# Fitting a nanobody to a GyrI-like protein

How can a binder cover aromatic side chains while also satisfying the charged and polar groups among them? Burying nonpolar surface is usually favorable, but stripping water from a polar group is costly unless a new partner replaces it. This site on a GyrI-like domain-containing protein from Bacillaceae poses that problem for a nanobody.

Target sequence: MLLSRRKSEIKHLVEPVKLIGAFKSSETKEDNGYWVCYEVRNFEDVPEGMVRLFTPAQMYAVLHYEGHASKIHQVYSHLHQWIEENGYNRLREKWSLEIYSKWTENEDNVKLCDPVD

Starting nanobody: EVKLVESGGGLVQPGGSLRLSCAASGSNTYFRSIGWYRQTPGKQRDLVADILLFGFIYYGDSVKGRFTISRDNTKNTVYLQMNSLKPEDTAVYYCYGWSFSGDDYWGQGTQVTVSS

A model of the two together, with the target as the first chain:
């Protein structure tokens, strides 16, 4: 992954360092795709070729998953079911976050964070 | 609207090869995962090969070492190279995409028949 190889260029990293994925569930094209990020304390000294992404304060429904990446579809199904059963609404136009402490071909350790109200 | 269109199926002799293609088109071709499933009559769809987030590839046990999945992002196309085909590989092969919006997309399927 290109960003992981450039981690040493990033100033103001929040410790402990974790890989953060960000995406929106909406079908609009404005913020399509999956953003691979590291969390920083501020946006000073952003390296060339990197961009900044601000995620405002937001309530999240969180599910912590540890296991094989091929099972994440089921895990999201359980998270979405929990959100509905507990009377929350998914905010499809807000950033969903995936906070990885481990991501390999054999095992992920990730918090799945869906924005809700 | 997203569409997945398979091609490349057909009749082939045991030991032969086929290459399946899945062309993705529409408003959003960014998939969290994309790959191939297959189904024989009366059974559930089984995973054949999948390209996951971060580019990790996963194969079903029965096809490891014989099938290869690959992707050409410039053509929004996913390929399944099937070598050393066996009669038990006979099935309808479906392209499958799982979007970041949470939606499942299935192609119409392409028949692969391995018979002498």
């Amino acid at each position: 992954m290109l960003l992981s190889r450039r981690k040493s260029e990033i100033k103001h990293l929040v410790e402990p360092v974790k890989l953060i994925g960000a995406f929106k569930s909406s079908e609009t094209k404005e913020d399509n795709g999956y953003w691979v990020c590291y969390e920083v304390r501020n946006f000073e000294d952003v390296p060339e070729g990197m961009v900044r992404l601000f995620t405002p304060a937001q309530m999240y429904a969180v599910l912590h998953y540890e296991g094989h990446a091929s099972k994440i579809h089921q895990v999201y199904s359980h998270l979405h079911q929990w959100i509905e059963e507990n009377g929350y609404n998914r905010l499809r136009e807000k950033w969903s976050l995936e906070i990885y402490s481990k991501w390999t071909e054999n095992e992920d350790n990730v918090k799945l964070c869906d924005p809700v109200d | 609207e997203v569409k997945l269109v398979e091609s490349g199926g057909g009749l082939v002799q045991p030991g032969g090869s086929l290459r399946l293609s899945c062309a993705a088109s529409g408003s959003n071709t960014y998939f969290r995962s994309i790959g191939w499933y297959r189904q024989t009559p009366g059974k559930q769809r089984d995973l054949v090969a999948d390209i996951l987030l971060f580019g990790f590839i996963y194969y079903g046990d029965s096809v490891k070492g014989r099938f290869t999945i690959s992707r050409d992002n410039t053509k929004n196309t996913v390929y399944l190279q099937m070598n050393s085909l066996k009669p038990e590989d006979t099935a309808v092969y479906y392209c499958y995409g799982w979007s970041f919006s949470g939606d499942d997309y299935w192609g119409q399927g392409t028949q692969v028949t391995v018979s002498s």

All structures and outcomes here come from computed predictions of the interface, not from measurements. Numbering runs sequentially along each chain and follows no antibody convention.

The nanobody starts with all three binding loops engaged. In CDR1, Arg32 forms a salt bridge with target Glu98. In CDR2, Phe54 nestles among target Met1, Leu19, Tyr34, Tyr100 and Trp103. In CDR3, Trp98 lies against a target helix. Each step makes substitutions in the baseline, the best nanobody so far, and is judged against it.

## Step 1: Position 29

What does Thr29Val do in CDR1?

Result: Predicted binding is essentially unchanged. Neither side chain contacts the target consistently, which may be why swapping a hydroxyl for a methyl matters little. The starting design remains the baseline.

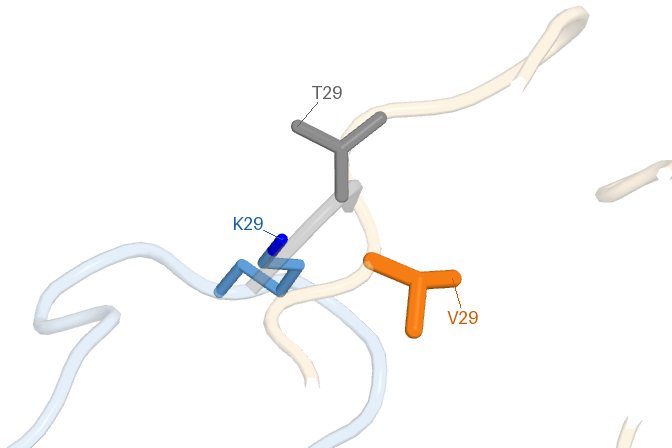
Thr29Val and target Lys29, with the old side chain gray, the new one orange and the target blue. Here and below, any dashes link polar atoms that lie close in one sampled model; the discussion ignores those that don't recur across predictions.

## Step 2: Position 98

What happens when Trp98Thr removes a large ring from CDR3?

Result: The substitution is predicted to be harmless, but is not kept. Tryptophan touches target Ile72, His73 and Tyr76 and hydrogen-bonds to His73; threonine only rests against His73. New contacts elsewhere, including binder Arg32 against target Ile72, may compensate.

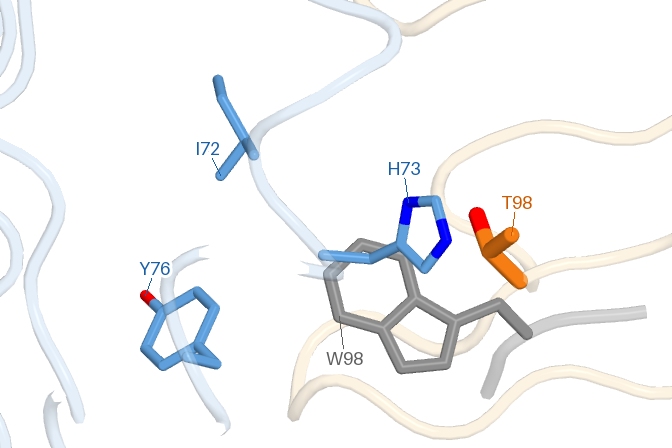
Trp98Thr beside target Ile72, His73 and Tyr76.

## Step 3: Positions 53 and 54

How does CDR2 respond to Leu53Ile with Phe54Tyr?

Result: The modelled interface deteriorates, and the baseline stays. Both original residues touch target Tyr34, but the variant's placement is too uncertain for contacts to explain the decline.

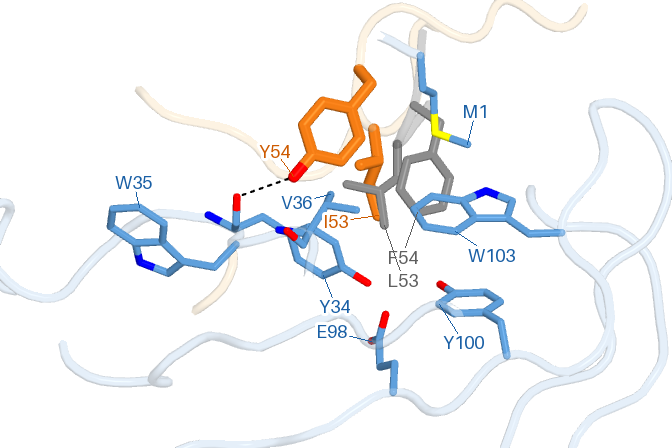
Leu53Ile and Phe54Tyr with target Tyr34, Tyr100 and Trp103.

## Step 4: Positions 56, 58 and 102

What follows from Phe56Arg and Tyr58Ile in CDR2, plus Gly102Leu in CDR3?

Result: Predicted affinity increases, and all three enter the baseline. Where phenylalanine simply lies against target Thr104 and Glu105, arginine touches Trp103 and Glu105, hydrogen-bonds to the Thr104 backbone and forms a salt bridge with Asp108. Isoleucine keeps target His68 and exchanges Ser70 for Asn106. Leucine reaches target Phe23, Ser25, Tyr76 and His80, where glycine has no lasting contact.

Charge pairing and added nonpolar burial plausibly outweigh lost hydrogen bonds to target His73, though no substitution can be credited alone.

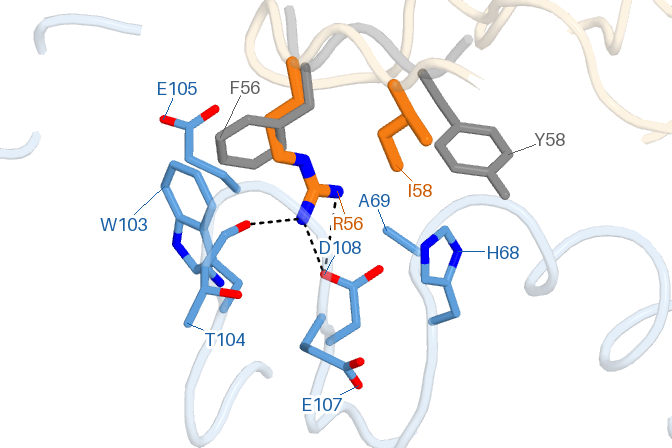
Phe56Arg and Tyr58Ile with target His68, Trp103, Thr104 and Asp108.

## Step 5: Position 100

How does Phe100Leu affect CDR3?

Result: The modelled interaction gets stronger, so leucine is carried forward. The baseline's phenylalanine touches only target Tyr34, whereas leucine also meets Phe23 and Gly33. A smaller, branched side chain seems to fit here better than a flat ring.

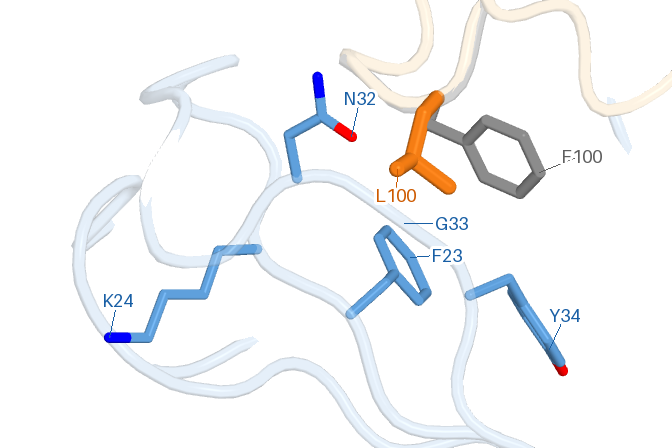
Phe100Leu beside target Phe23, Gly33 and Tyr34.

## Step 6: Positions 53 and 102

What comes of pairing Leu53Phe with Leu102Asp?

Result: Predicted binding is reduced, and both are dropped. Phenylalanine keeps target Tyr34 and adds target Tyr100. Aspartate gains a salt bridge to target Arg90 but gives up Phe23, Tyr76 and His80. The charge pair may not repay uncovering those rings, although the phenylalanine could also contribute.

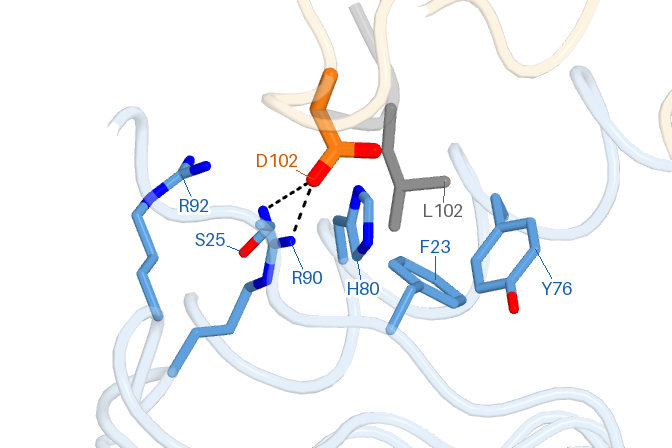
Leu102Asp with target Phe23, Tyr76, His80 and Arg90.

## Step 7: Positions 50 and 52

What do Asp50Ala and Leu52Gln do in CDR2?

Result: Predicted affinity stays about level, and neither is adopted. Alanine loses aspartate's glancing contact with target Ser70, while glutamine replaces packing against target Ala69 with a hydrogen bond to its backbone. Binder Phe54 also loses some packing, so gains and losses may cancel.

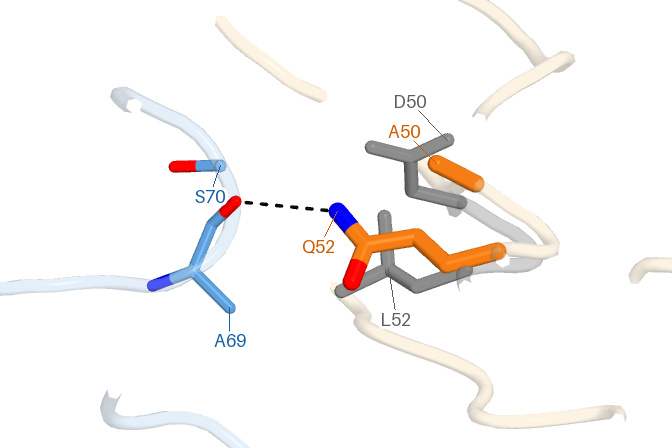
Asp50Ala and Leu52Gln with target Ala69 and Ser70.

## Step 8: Positions 28 and 98

How does the design fare with Asn28Lys in CDR1 and Trp98Phe in CDR3?

Result: The modelled interface improves, and both join the baseline. Lysine abandons asparagine's contacts with target Glu27. Phenylalanine keeps target His73 and Tyr76 but releases Ile72, while binder Tyr96 gains a hydrogen bond to target His73. The smaller ring may let its neighbor settle, but the contacts explain this joint gain only partly.

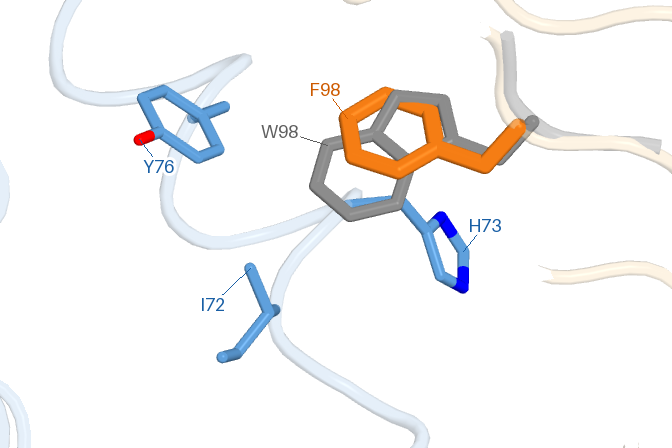
Trp98Phe beside target Ile72, His73 and Tyr76.

## Step 9: Positions 56, 58 and 98

What is the effect of Arg56Ile, Ile58Gln and Phe98Leu?

Result: Predicted affinity decreases sharply, so the baseline stands. Isoleucine cannot reproduce arginine's bonds to target Asp108 and Thor104, glutamine only grazes target His68 and Ser70, and leucine loses target Tyr76. Loosening two loops together probably accounts for the size of the drop.

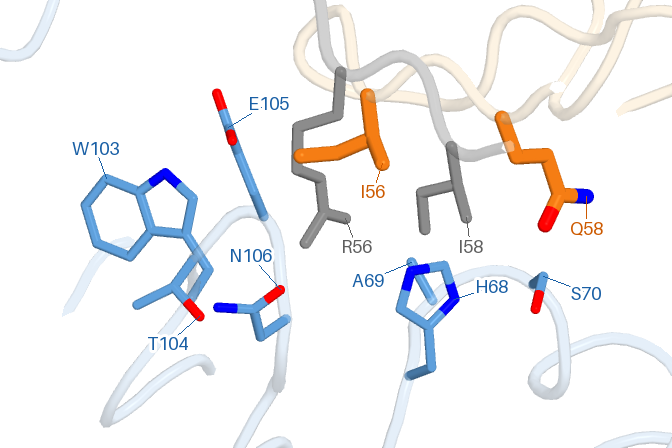
Arg56Ile and Ile58Gln with target His68, Ser70 and Glu105.

## Step 10: Positions 32, 56 and 100

What happens with Arg32Met, Arg56Glu and Leu100Ile?

Result: The modelled interaction gets much weaker, and none is kept. The salt bridges to target Glu98 and Asp108 vanish, although methionine finds target Phe23 and Tyr34. Isoleucine trades target Tyr34 for Asn32. Glutamate scarcely reaches target Glu105 and is probably repelled by that acidic region.

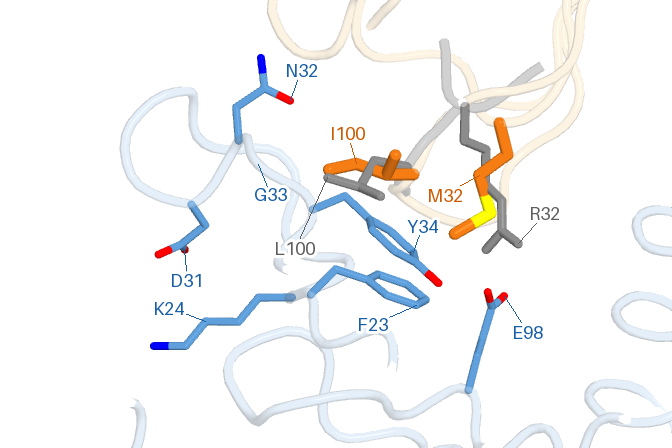
Arg32Met and Leu100Ile with target Phe23, Tyr34 and Glu98.

## Step 11: Positions 53 and 54

How do Leu53Ile and Phe54Tyr behave on the present baseline?

Result: The pair is again predicted to be harmful and is set aside. Both residues preserve their packing, and tyrosine adds target Val36 and a hydrogen bond to target Tyr34. Elsewhere, however, binder Asp50 and Tyr96 lose hydrogen bonds to target Ser70 and His73, respectively. Local gains may come at the expense of overall fit.

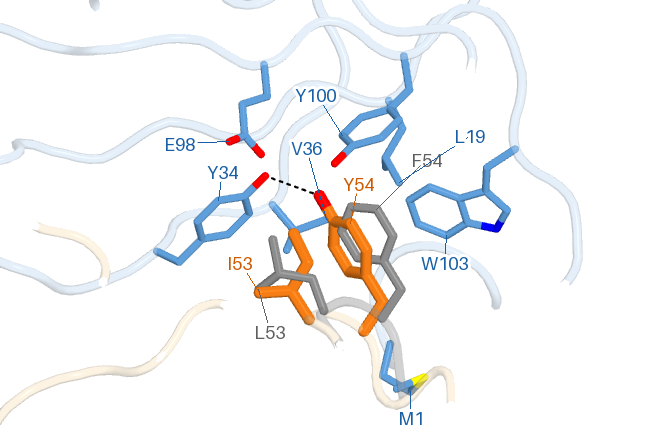
Leu53Ile and Phe54Tyr with target Leu19, Tyr34, Val36 and Trp103.

## Step 12: Positions 50, 98 and 100

What do Asp50Ser, Phe98Ser and Leu100Tyr do together?

Result: Predicted binding is greatly reduced, leaving the baseline in place. Binder position 50 loses its hydrogen bond to target Ser70, position 98 loses target Tyr76 and merely brushes His73, and the new tyrosine misses target Phe23. These losses may add up.

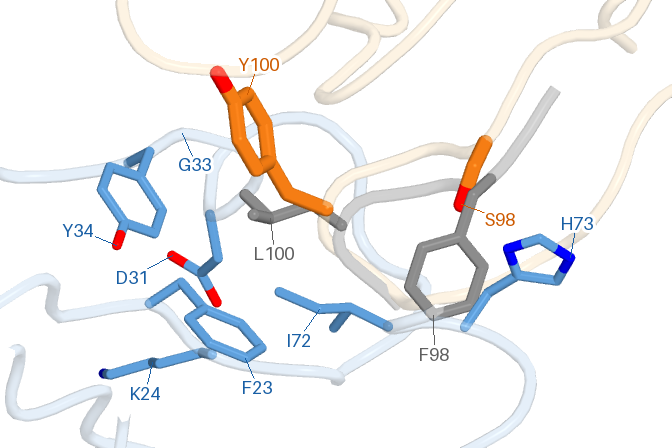
Phe98Ser and Leu100Tyr with target Phe23, Tyr34 and His73.

## Step 13: Positions 32, 54 and 100

What follows from Arg32Lys, Phe54Gly and Leu100Tyr?

Result: The modelled interface deteriorates severely, and all are discarded. Lysine preserves the salt bridge to target Glu98, but glycine vacates the pocket that phenylalanine fills, keeping only faint contact with target Trp103. Tyrosine exchanges target Phe23 and Gly33 for Asn32. Lost nonpolar burial is a likely cause.

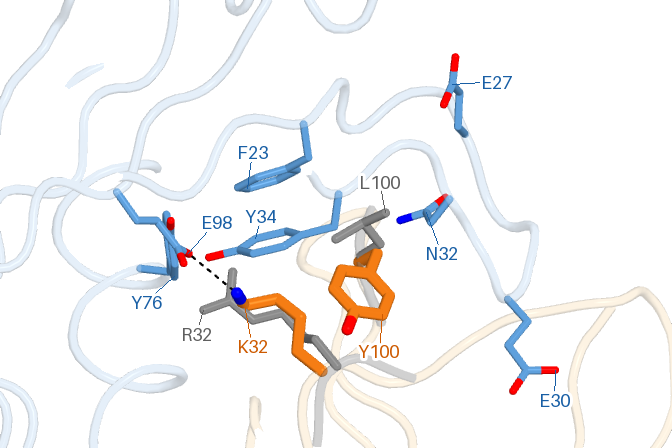
Arg32Lys and Leu100Tyr with target Phe23, Tyr34 and Glu98.

## Step 14: Positions 56, 58 and 100

How do the aromatic substitutions Arg56Tyr, Ile58Tyr and Leu100Phe fare?

Result: Predicted affinity decreases, and the baseline holds. Binder Tyr56 still touches target Trp103 and Glu105 but lacks arginine's polar bonds. Binder Tyr58 only skims target His68 and Ser70, and phenylalanine retains just target Tyr34. Rings appear to be no automatic match for an aromatic site.

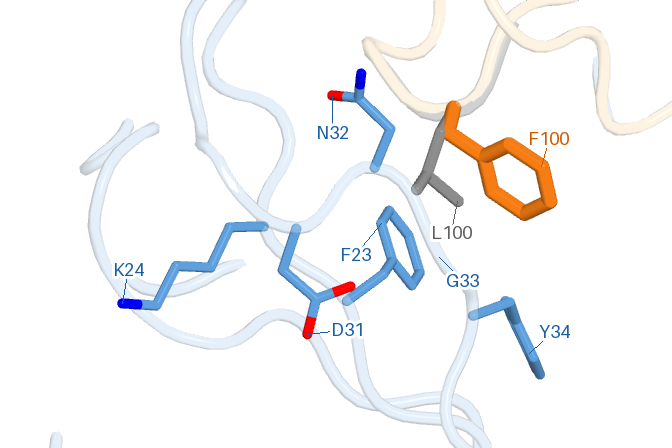
Leu100Phe beside target Phe23, Gly33 and Tyr34.

## Step 15: Positions 52 and 58

What happens when Leu52Ala accompanies Ile58Tyr?

Result: The modelled interaction gets weaker, so neither is retained. Alanine loses target Ala69, while tyrosine lies against target His68, Ala69 and Ser70 and hydrogen-bonds to the Glu105 backbone. That apparently fails to offset the losses, which include binder Asp50's bond to target Ser70.

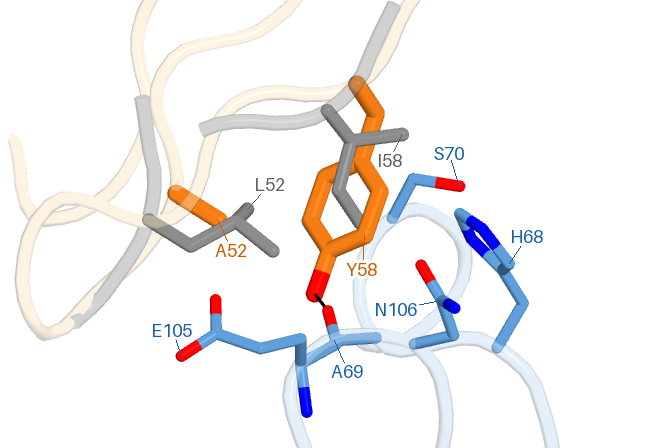
Leu52Ala and Ile58Tyr with target His68, Ala69, Ser70 and Glu105.

## Step 16: Position 56

What does Arg56Asn do alone?

Result: Predicted binding is reduced, and arginine stays. Asparagine touches target Glu105 and bonds to its backbone, but loses Trp103, Thr104 and the Asp108 salt bridge. Because this substitution is isolated, it shows that the position matters in the model, probably through arginine's reach and charge.

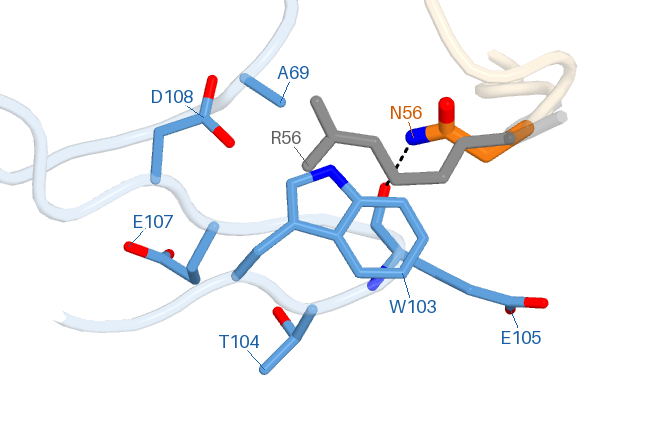
Arg56Asn with target Trp103, Thr104, Glu105 and Asp108.

## Step 17: Positions 96 and 100

How does CDR3 respond to Tyr96Ala with Leu100Tyr?

Result: The combination is predicted to be harmful and is not adopted. Alanine loses both packing and hydrogen bonding with target His73, although binder Asp104 picks up a bond to it. The new tyrosine touches only target Tyr34, losing Phe23 and Gly33. Either substitution could be responsible.

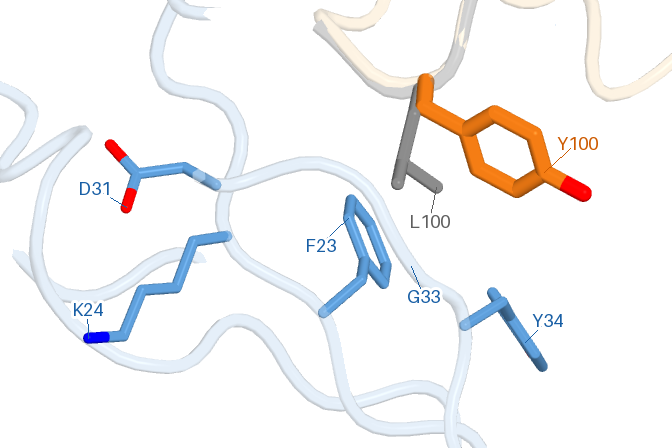
Leu100Tyr beside target Phe23, Gly33 and Tyr34.

## Step 18: Positions 56, 58 and 101

What comes of Arg56Lys and Ile58Gln in CDR2 with Ser101Tyr in CDR3?

Result: Predicted affinity decreases steeply, and the baseline is kept. Lysine preserves arginine's contacts, and glutamine replaces packing with hydrogen bonds to target His68 and the Ser70 and Glu105 backbones. Tyrosine lies along target Ser25, Ser26 and Glu27, but the backbone hydrogen bond to target Arg92 disappears. The contacts do not readily explain so large a drop.

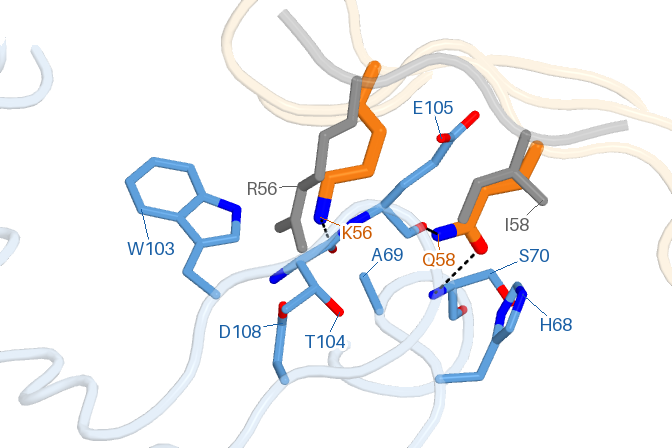
Arg56Lys and Ile58Gln with target His68, Ser70, Glu105 and Asp108.

## Step 19: Positions 52, 54 and 98

What is the effect of Leu52Phe, Phe54Met and Phe98Tyr?

Result: The modelled interaction gets far weaker, and none is carried forward. Binder positions 52 and 98 keep their partners, but methionine touches only target Val36 and Trp103. Hydrogen bonds from other binder residues to target Ser70 and His73 also disappear. Poorer filling of the pocket may contribute.

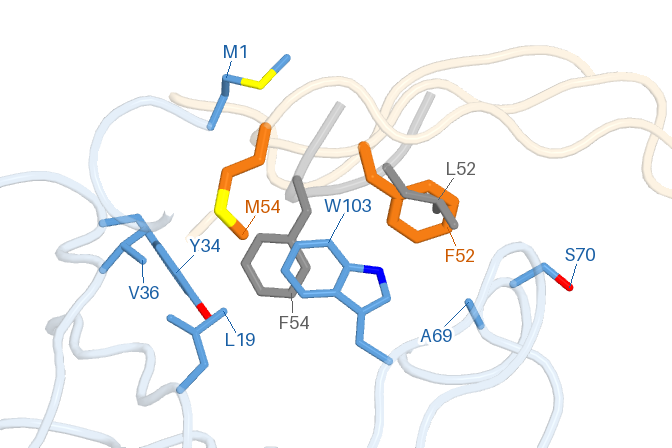
Leu52Phe and Phe54Met with target Tyr34, Val36, Ala69 and Trp103.

## What this target wants from a binder

The best design is the baseline from step 8, carrying Asn28Lys, Phe56Arg, Tyr58Ile, Trp98Phe, Phe100Leu and Gly102Leu. Its interface is modelled with confidence, and its predicted binding is greatly improved over the start.

Final nanobody: EVKLVESGGGLVQPGGSLRLSCAASGSKTYFRSIGWYRQTPGKQRDLVADILLFGRIIYGDSVKGRFTISRDNTKNTVYLQMNSLKPEDTAVYYCYGFSLSLDDYWGQGTQVTVSS

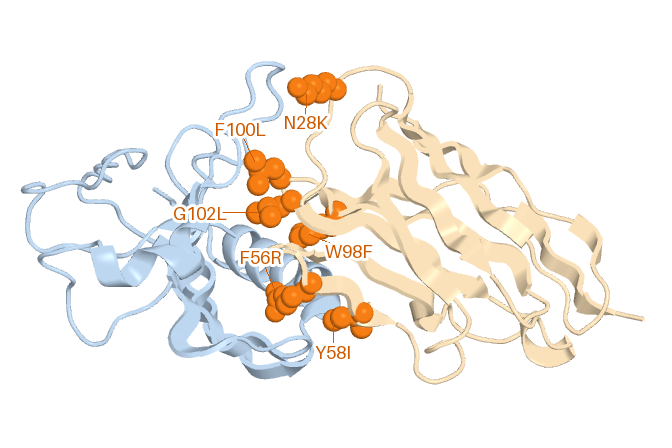
The final complex, with the target pale blue, the binder pale orange and side chains that differ from the start as orange spheres.

The predictions favor nonpolar side chains shaped to the target's aromatic patches. These are binder Phe54 in the pocket around target Tyr34, Tyr100 and Trp103; binder Leu100 against target Phe23, Gly33 and Tyr34; and binder Leu102 against target Phe23, Tyr76 and His80. Binder Tyr96 and Phe98 cover target His73, although the earlier tolerance of threonine suggests that position 98 does not always need a ring.

They also favor long, positive side chains facing acidic residues: binder Arg56 at target Asp108 and, less certainly, binder Arg32 at target Glu98. Binder Asp50, Leu52 and Ile58 complete the contact along target His68 to Ser70. Only the preferences for binder Arg56 and Leu100 rest on single substitutions; the others are inferred from combinations.

On the binder, the predictions argue against rings at position 100, short or acidic residues at 56, and, more tentatively, replacing Phe54 or putting aspartate at 102. They favor preserving close packing and matched charges over adding hydrogen bonds that disturb them.